# Swapping side chains along a bacterial protein's strand edge

How do you get hold of the edge of a β-sheet? Its backbone offers hydrogen bonds only to a partner in close register, while oily rings and charged side chains sit right alongside. That was the problem posed by our target, a bacterial organic solvent tolerance-like N-terminal domain-containing protein. Every structure and outcome I'll describe was computed with a structural model, so take them as plausible predictions that nobody has verified.

Here is the target: MFKFLLTLISLVFSLTPSFAEGIKIDAKSFKAYGENKVSYTGNVKVTIGSRGELTCDVLTVYLNDKGDVKKVSANGHVRYSDETYTIVGKMAEYDPINSLVIFTGNVVVKTESGILKGDKAFFNLKTKRFEMFSNEKVRTVFKIQEKVNGEEKASTG

And here is the starting minibinder, 88 residues long: DELDSLVEILDVKFEKGKAAANVTFKLRDEDGEVSTKKARFVLDDDGELVLEAKDVRLAQYAQAIMRVAFRHLKVSPKEFVARLRAAQ

Folding the sequences together gives this model.
């Protein structure tokens, strides 16, 4: 019975001194492809700050020439959770410039108010807002209409 | 670049009958301790060069390990791949 609790990438948030934590990736192994791509496999768990967690089958980190994260892709049984949301899908892609996570593939979002299902969800990690889209009808199931795709009103959206 | 100075290649041993090579290297860790580590170069199913290891802490040094290994052997990445195929 082996637990691999390894920290690879850490970000320190100076604005929250007692709870300032970076991103931690735990996995059984990694593969580095050239200079700008690393994939992680085996019980992949990404700890995001003090409250967020993402699990998946394969996590791929894309780096720019300076070694900064350009993009992160999560593939296979993707599950994100924090104190407010649980989001499940087949894939997720993180854009650090815009603080945006895009979940795709039979996406399910669980909130305190209900469950939303669709093809794609956009989640902003800074604002904690999400927006959901479907090629088919979605909105009638769980009454989260003011924040659901296609019905974006002039709310503080 | 800055990470390159933390890595010293001790040996690169090509596997017989496989497109793979084992690299042994010294690594200076976050505490300043130098230890000997191992990782493995392999060609994947798509022919891409991969550095793999079971210690995920090495992942942050992976590009440095590759660069320093290529310098140690005085080869380009393409030449290194060719040597892996020839050992196959």
């Amino acid at each position: 019975m082996f637990k691999f609790l390894l920290t690879l990438i850490s970000l320190v948030f100076s604005l929250t001194p007692s709870f300032a934590e970076g991103i931690k990736i735990d996995a059984k192994s990694f593969k580095a492809y050239g200079e700008n791509k690393v994939s992680y496999t085996g019980n992949v768990k990404v700890t995001i700050g003090s409250r967020g967690e993402l699990t998946c089958d394969v996590l791929t980190v894309y780096l720019n020439d300076k070694g900064d994260v350009k993009k992160v892709s999560a593939n296979g049984h993707v599950r994100y959770s924090d104190e407010t949301y649980t989001i499940v899908g087949k894939m997720a892609e993180y854009d650090p410039i815009n603080s945006l996570v895009i979940f795709t593939g039979n996406v399910v979002v669980k909130t305190e108010s209900g469950i939303l299902k669709g093809d794609k969800a956009f989640f902003n990690l800074k604002t904690k807002r999400f927006e959901m889209f479907s090629n088919e009808k979605v909105r009638t199931v769980f009454k989260i209409q003011e924040k659901v795709n296609g019905e974006e009103k002039a709310s503080t959206g | 670049d800055e990470l390159d100075s933390l890595v010293e290649i001790l040996d690169v041993k090509f596997e017989k009958g496989k497109a793979a090579a084992n690299v042994t290297f010294k690594l200076r860790d976050e505490d300043g301790e130098v230890s000997t580590k191992k990782a493995r170069f392999v060609l994947d199913d798509d022919g891409e060069l991969v550095l793999e290891a079971k210690d995920v802490r090495l992942a942050q040094y992976a590009q440095a390990i590759m660069r320093v290994a290529f310098r140690h052997l005085k080869v380009s990445p393409k030449e290194f791949v060719a040597r892996l195929r020839a050992a196959q």

The binder's fourth strand paired with the target, L51 and A53 making backbone hydrogen bonds to target A32 and F30. Its second helix covered target F30 and Y40 and reached the loop at G34 and E35. Each design was built on the best so far, which I'll call the baseline, and compared with it.

## Q60P

The Q60P variant was predicted to bind more strongly. In the binder's helix, glutamine had rested against target L8, whereas proline only grazed target P17 and F19. Such faint contacts hardly explained the gain, though proline may have constrained the local backbone usefully. This became the baseline.

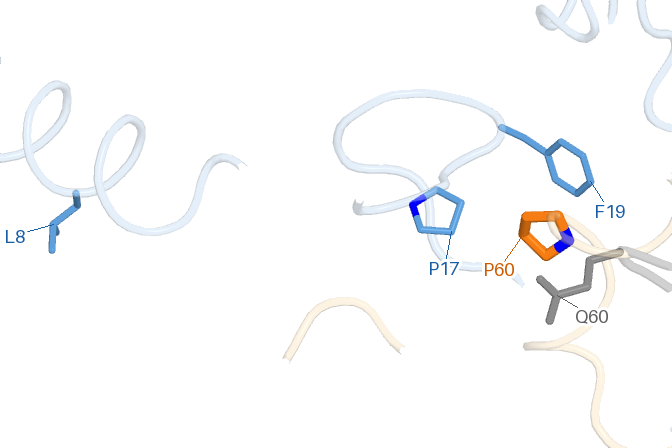
Q60P near target L8, P17 and F19, with the old side chain gray, the new one orange and the target's residues blue. Only one of the repeated predictions is pictured each time, with dashes for its possible hydrogen bonds; the text goes by what most predictions agree on, which may be fewer bonds.

## V50A+A53W

Here's my read on V50A+A53W: a large loss in predicted affinity. On the binder's pairing strand, V50 had lain against target K31 and Y33, and A53 against target F30. The model could no longer place the binder reliably. Either trimming the valine or crowding in a tryptophan could have been responsible.

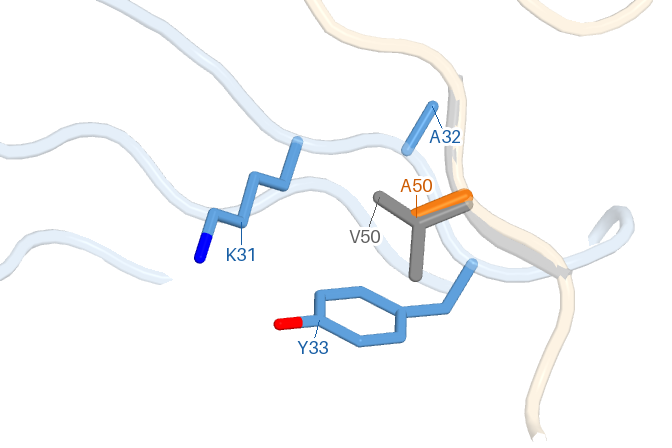
V50A, laid onto the baseline pose, with target K31, A32 and Y33.

## L51W+V56M

Binding was evaluated for L51W+V56M, which was predicted to hurt badly. Binder L51 had paired with target A32, while V56, in the helix, had nestled among target D26, A27, S29, F30 and Y40. No dependable pose emerged. Both swaps added bulk, so I suspect crowding at one site or both.

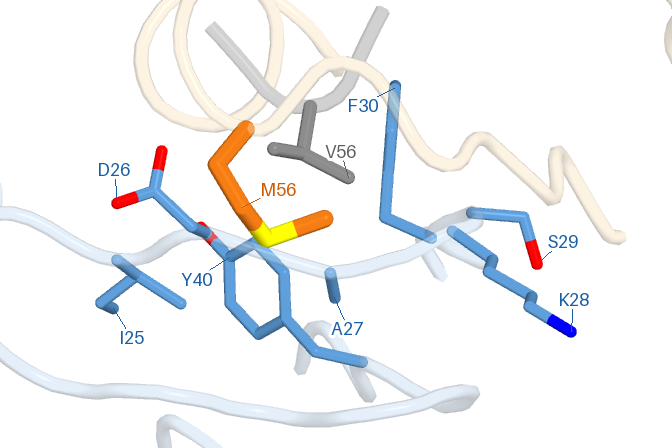
V56M, laid onto the baseline pose, with target residues I25 through F30 and Y40.

## A62S

The A62S variant was predicted to bind more tightly. At this position in the binder's helix, alanine and serine alike just brushed target F30 and A32, and binder Q63 actually lost its hydrogen bond to the backbone of target G34. The contacts left the gain unexplained, but S62 joined P60 in the baseline.

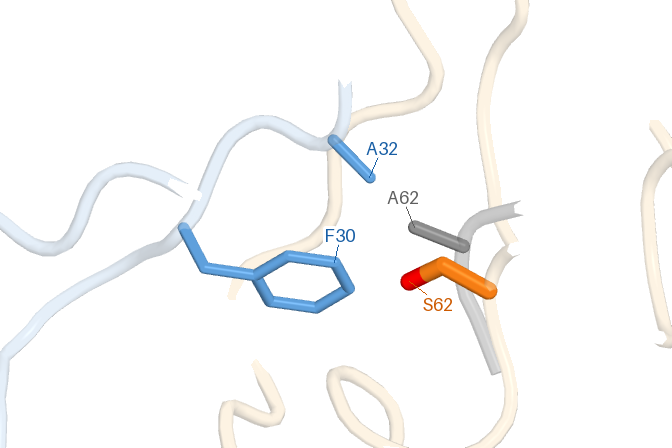
A62S beside target F30 and A32.

## V50M+L51V

My read on V50M+L51V: a steep drop in computed affinity. The binder's contacts with target K31 and Y33 and its pairing with A32 gave way to an uncertain pose. Both new residues were hydrophobic, like the old ones, so shape may have mattered here as well as oiliness. I couldn't separate the two swaps.

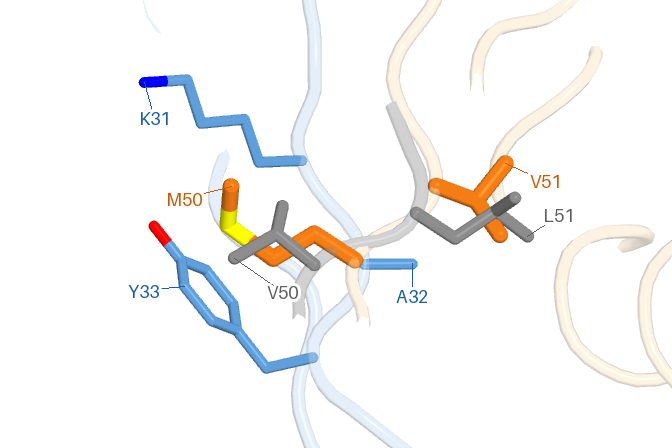
V50M+L51V with target K31, A32 and Y33.

## P60A

When binding was evaluated for P60A, the swap was predicted to do serious harm. In this baseline, the binder's proline had leaned on target S18 and F19; with alanine, the model found no convincing arrangement. Alanine normally suits a helix, so perhaps it simply offered too little surface, where both proline and glutamine had reached the target's N-terminal stretch.

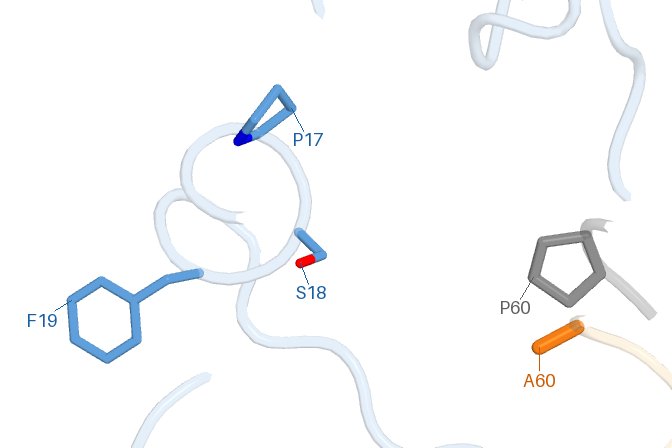
P60A near target P17, S18 and F19.

## L51Y+A53M

The L51Y+A53M variant was predicted to bind far less strongly. These binder positions had supplied the backbone hydrogen bonds to target A32 and F30, and afterwards the pose was unresolved. Tyrosine and methionine can make those same backbone bonds, so I infer that one or both larger side chains kept the strands apart.

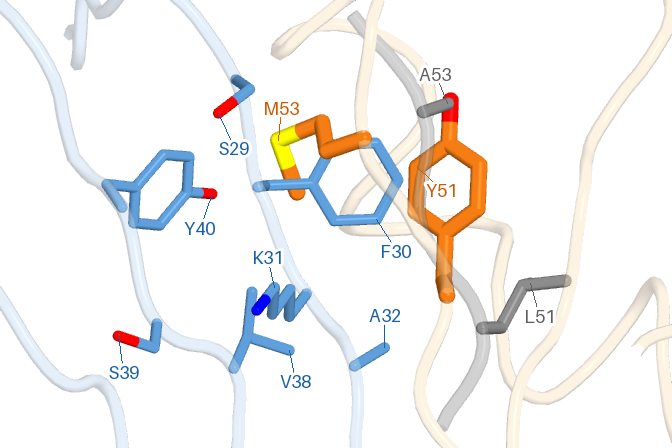
L51Y+A53M, laid onto the baseline pose, with target F30, A32, V38 and Y40.

## L58Y+P60D

Here's my read on L58Y+P60D: a large fall in predicted affinity. In the binder's helix, L58 had touched target F30, and P60 had touched target S18 and F19. The variant had no trustworthy pose. Giving up proline had already proved costly in this baseline, so the tyrosine's own effect remained unknown.

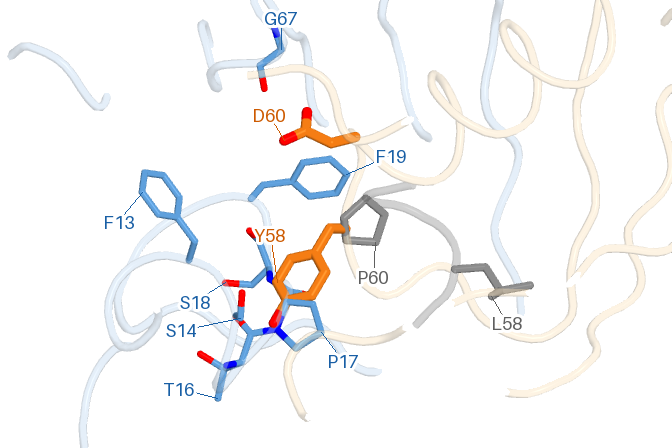
L58Y+P60D, laid onto the baseline pose, with target F13, P17, S18 and F19.

## D31Y+A53K

Binding was evaluated for D31Y+A53K, and the prediction was a heavy loss. Binder D31 sat in a loop without lasting target contact, while A53 had fitted against target F30. Again the binder could not be positioned with confidence. A long, charged lysine beside that ring seems the likelier culprit, although the loop swap wasn't tested alone.

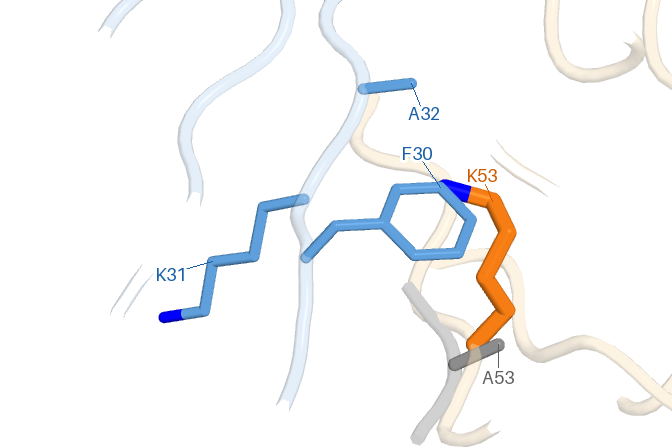
A53K, laid onto the baseline pose, with target F30, K31 and A32.

## E52L

The E52L variant was predicted to bind less strongly. On the binder's strand, leucine lay against target K31 just as glutamate had, but binder A53 lost its backbone bond to target F30, and V56 lost touch with target Y40. An acid beside that lysine may have helped hold the strands in register. The baseline kept E52.

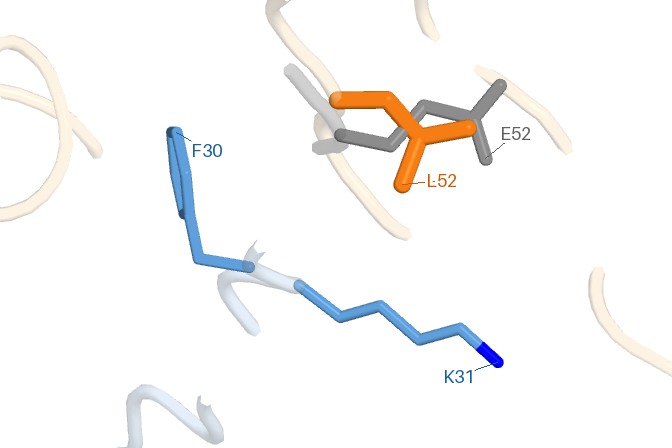
E52L with target F30 and K31.

## K54E+Y61L

My read on K54E+Y61L: a loss in modelled affinity. Binder position 54, in a loop, skimmed target K28 and S29 as lysine, and also A27 as glutamate. In the helix, Y61 had contacted target P17, but leucine found no steady partner, and the pose shifted. Any attraction between the new acid and K28 was apparently not enough.

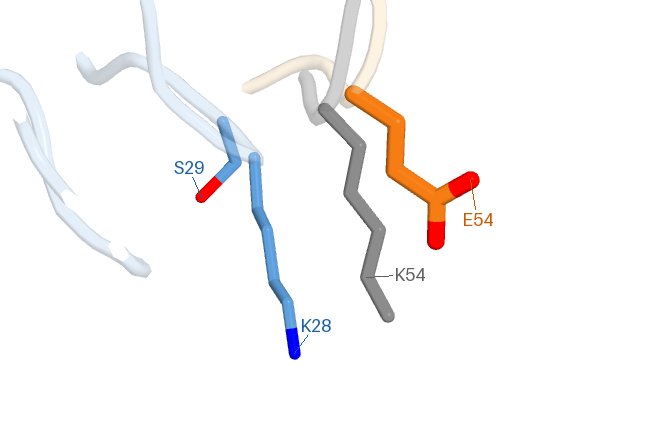
K54E, with the old binder laid onto the new pose, near target K28 and S29.

## F14L+Q63T

Binding was evaluated for F14L+Q63T, which was predicted to help. Position 14, on the binder's first strand, had no persistent target contact either way. In the helix, Q63 had only skirted target G34 and N36, whereas threonine settled against E35, and binder R67 regained the salt bridge to E35 seen at the start. The shorter side chain may have let the loop approach, though I can't exclude a role for L14. Both swaps entered the baseline.

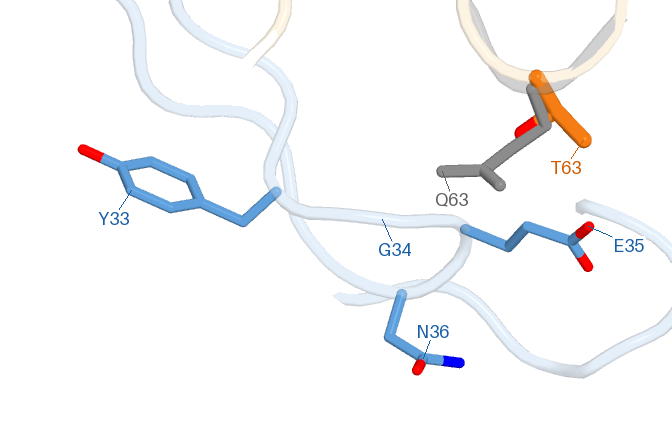
Q63T with target Y33, G34, E35 and N36.

## A53S+M66R

The A53S+M66R variant was predicted to bind much more strongly. On the binder's strand, serine preserved alanine's backbone bond and contact with target F30. In the helix, methionine had merely rested on target A32 and G34; arginine hydrogen-bonded to the backbone of both and still lay against G34. Binder P60 lost a contact with target P17.

Arginine's guanidinium group is well suited to exposed backbone carbonyls, which makes it a tempting explanation, but neither swap was made alone. Both were carried forward.

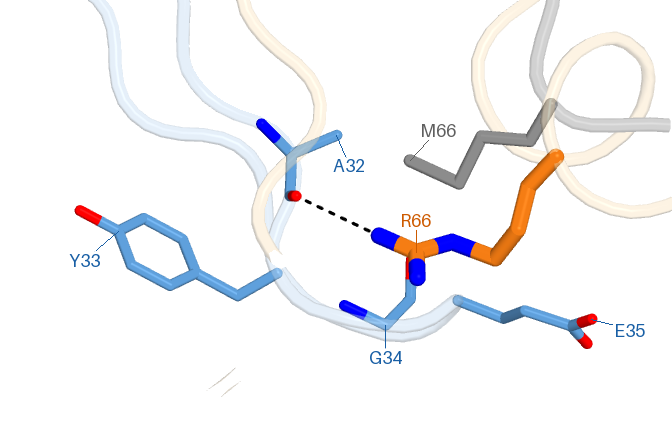
M66R with target A32, Y33, G34 and E35.

## E30L+E52V

Here's my read on E30L+E52V: a drop in predicted affinity. Binder position 30, in a loop, made no stable target contact before or after. Valine at binder position 52 still touched target K31, so the contacts showed no obvious cause. As with E52L, removing the negative charge beside that lysine may have mattered. The baseline stood.

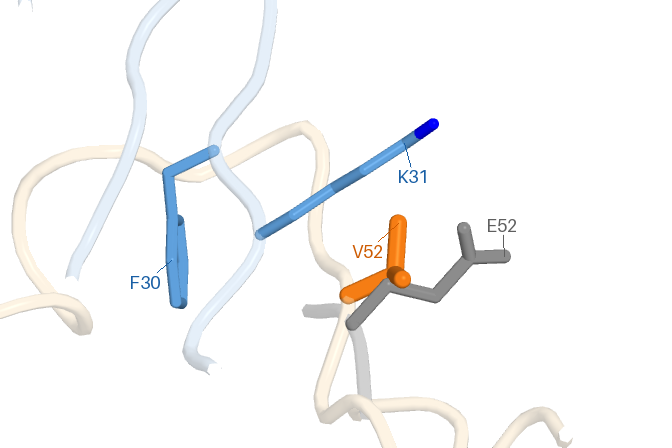
E52V with target F30 and K31.

## R66Y

Binding was evaluated for R66Y, which was predicted to hurt it greatly. Yet in the binder's helix, tyrosine retained arginine's hydrogen bonds to the backbone of target A32 and G34, along with the G34 contact. Those contacts therefore couldn't account for the loss. Perhaps positive charge near target E35 counted, something both tyrosine and methionine lacked. The baseline kept R66.

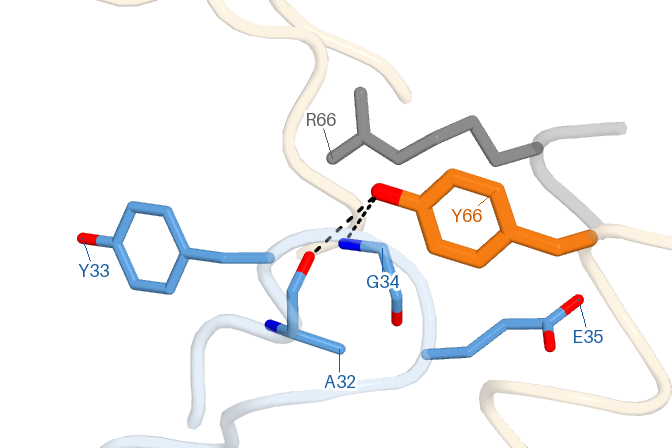
R66Y with target A32, Y33, G34 and E35.

## What this target wants

The best design carried F14L+A53S+Q60P+A62S+Q63T+M66R. It had a confidently modelled interface and was predicted to bind far better than the start.

Its sequence was: DELDSLVEILDVKLEKGKAAANVTFKLRDEDGEVSTKKARFVLDDDGELVLESKDVRLAPYSTAIRRVAFRHLKVSPKEFVARLRAAQ

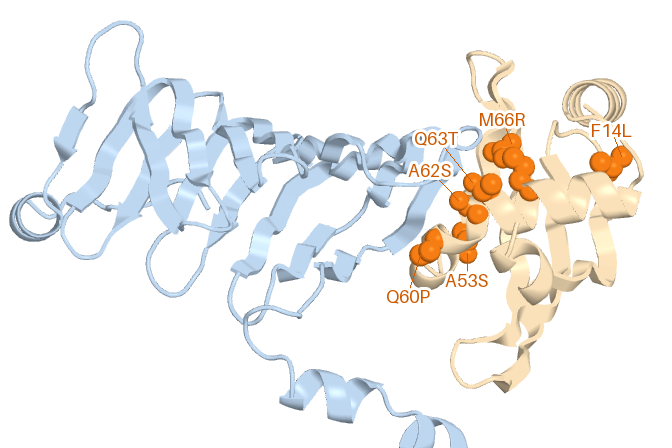
The whole final complex, with the target pale blue, the binder pale orange and the side chains that differ from the start as orange spheres.

So what did the predictions favor? First came a closely paired strand, with binder L51 and S53 bonded to the backbone of target A32 and F30. Position 53 did well as alanine or serine. Around that pairing, binder V50 covered target K31 and Y33, E48 touched Y33, and position 52 fared best as an acid beside K31.

Second, the predictions favored compact hydrophobic side chains on the binder's helix: V56, L58 and A59 against target F30, with V56 and A59 also reaching Y40. Third, they favored polar and positive partners for the target's loop: binder T63 against E35, R67 in a salt bridge with it, and R66 bonded to the backbone of A32 and G34. Binder P60 and S62 had each helped, though neither made a firm contact in the final model.

The predictions argued against alanine at binder position 60, tyrosine at 66 and hydrophobic replacements for E52. Every design that put a large side chain at 53, or altered 50, 51 or 56, also fared far worse, but those swaps all came in pairs, so treat that as a warning about the region as a whole.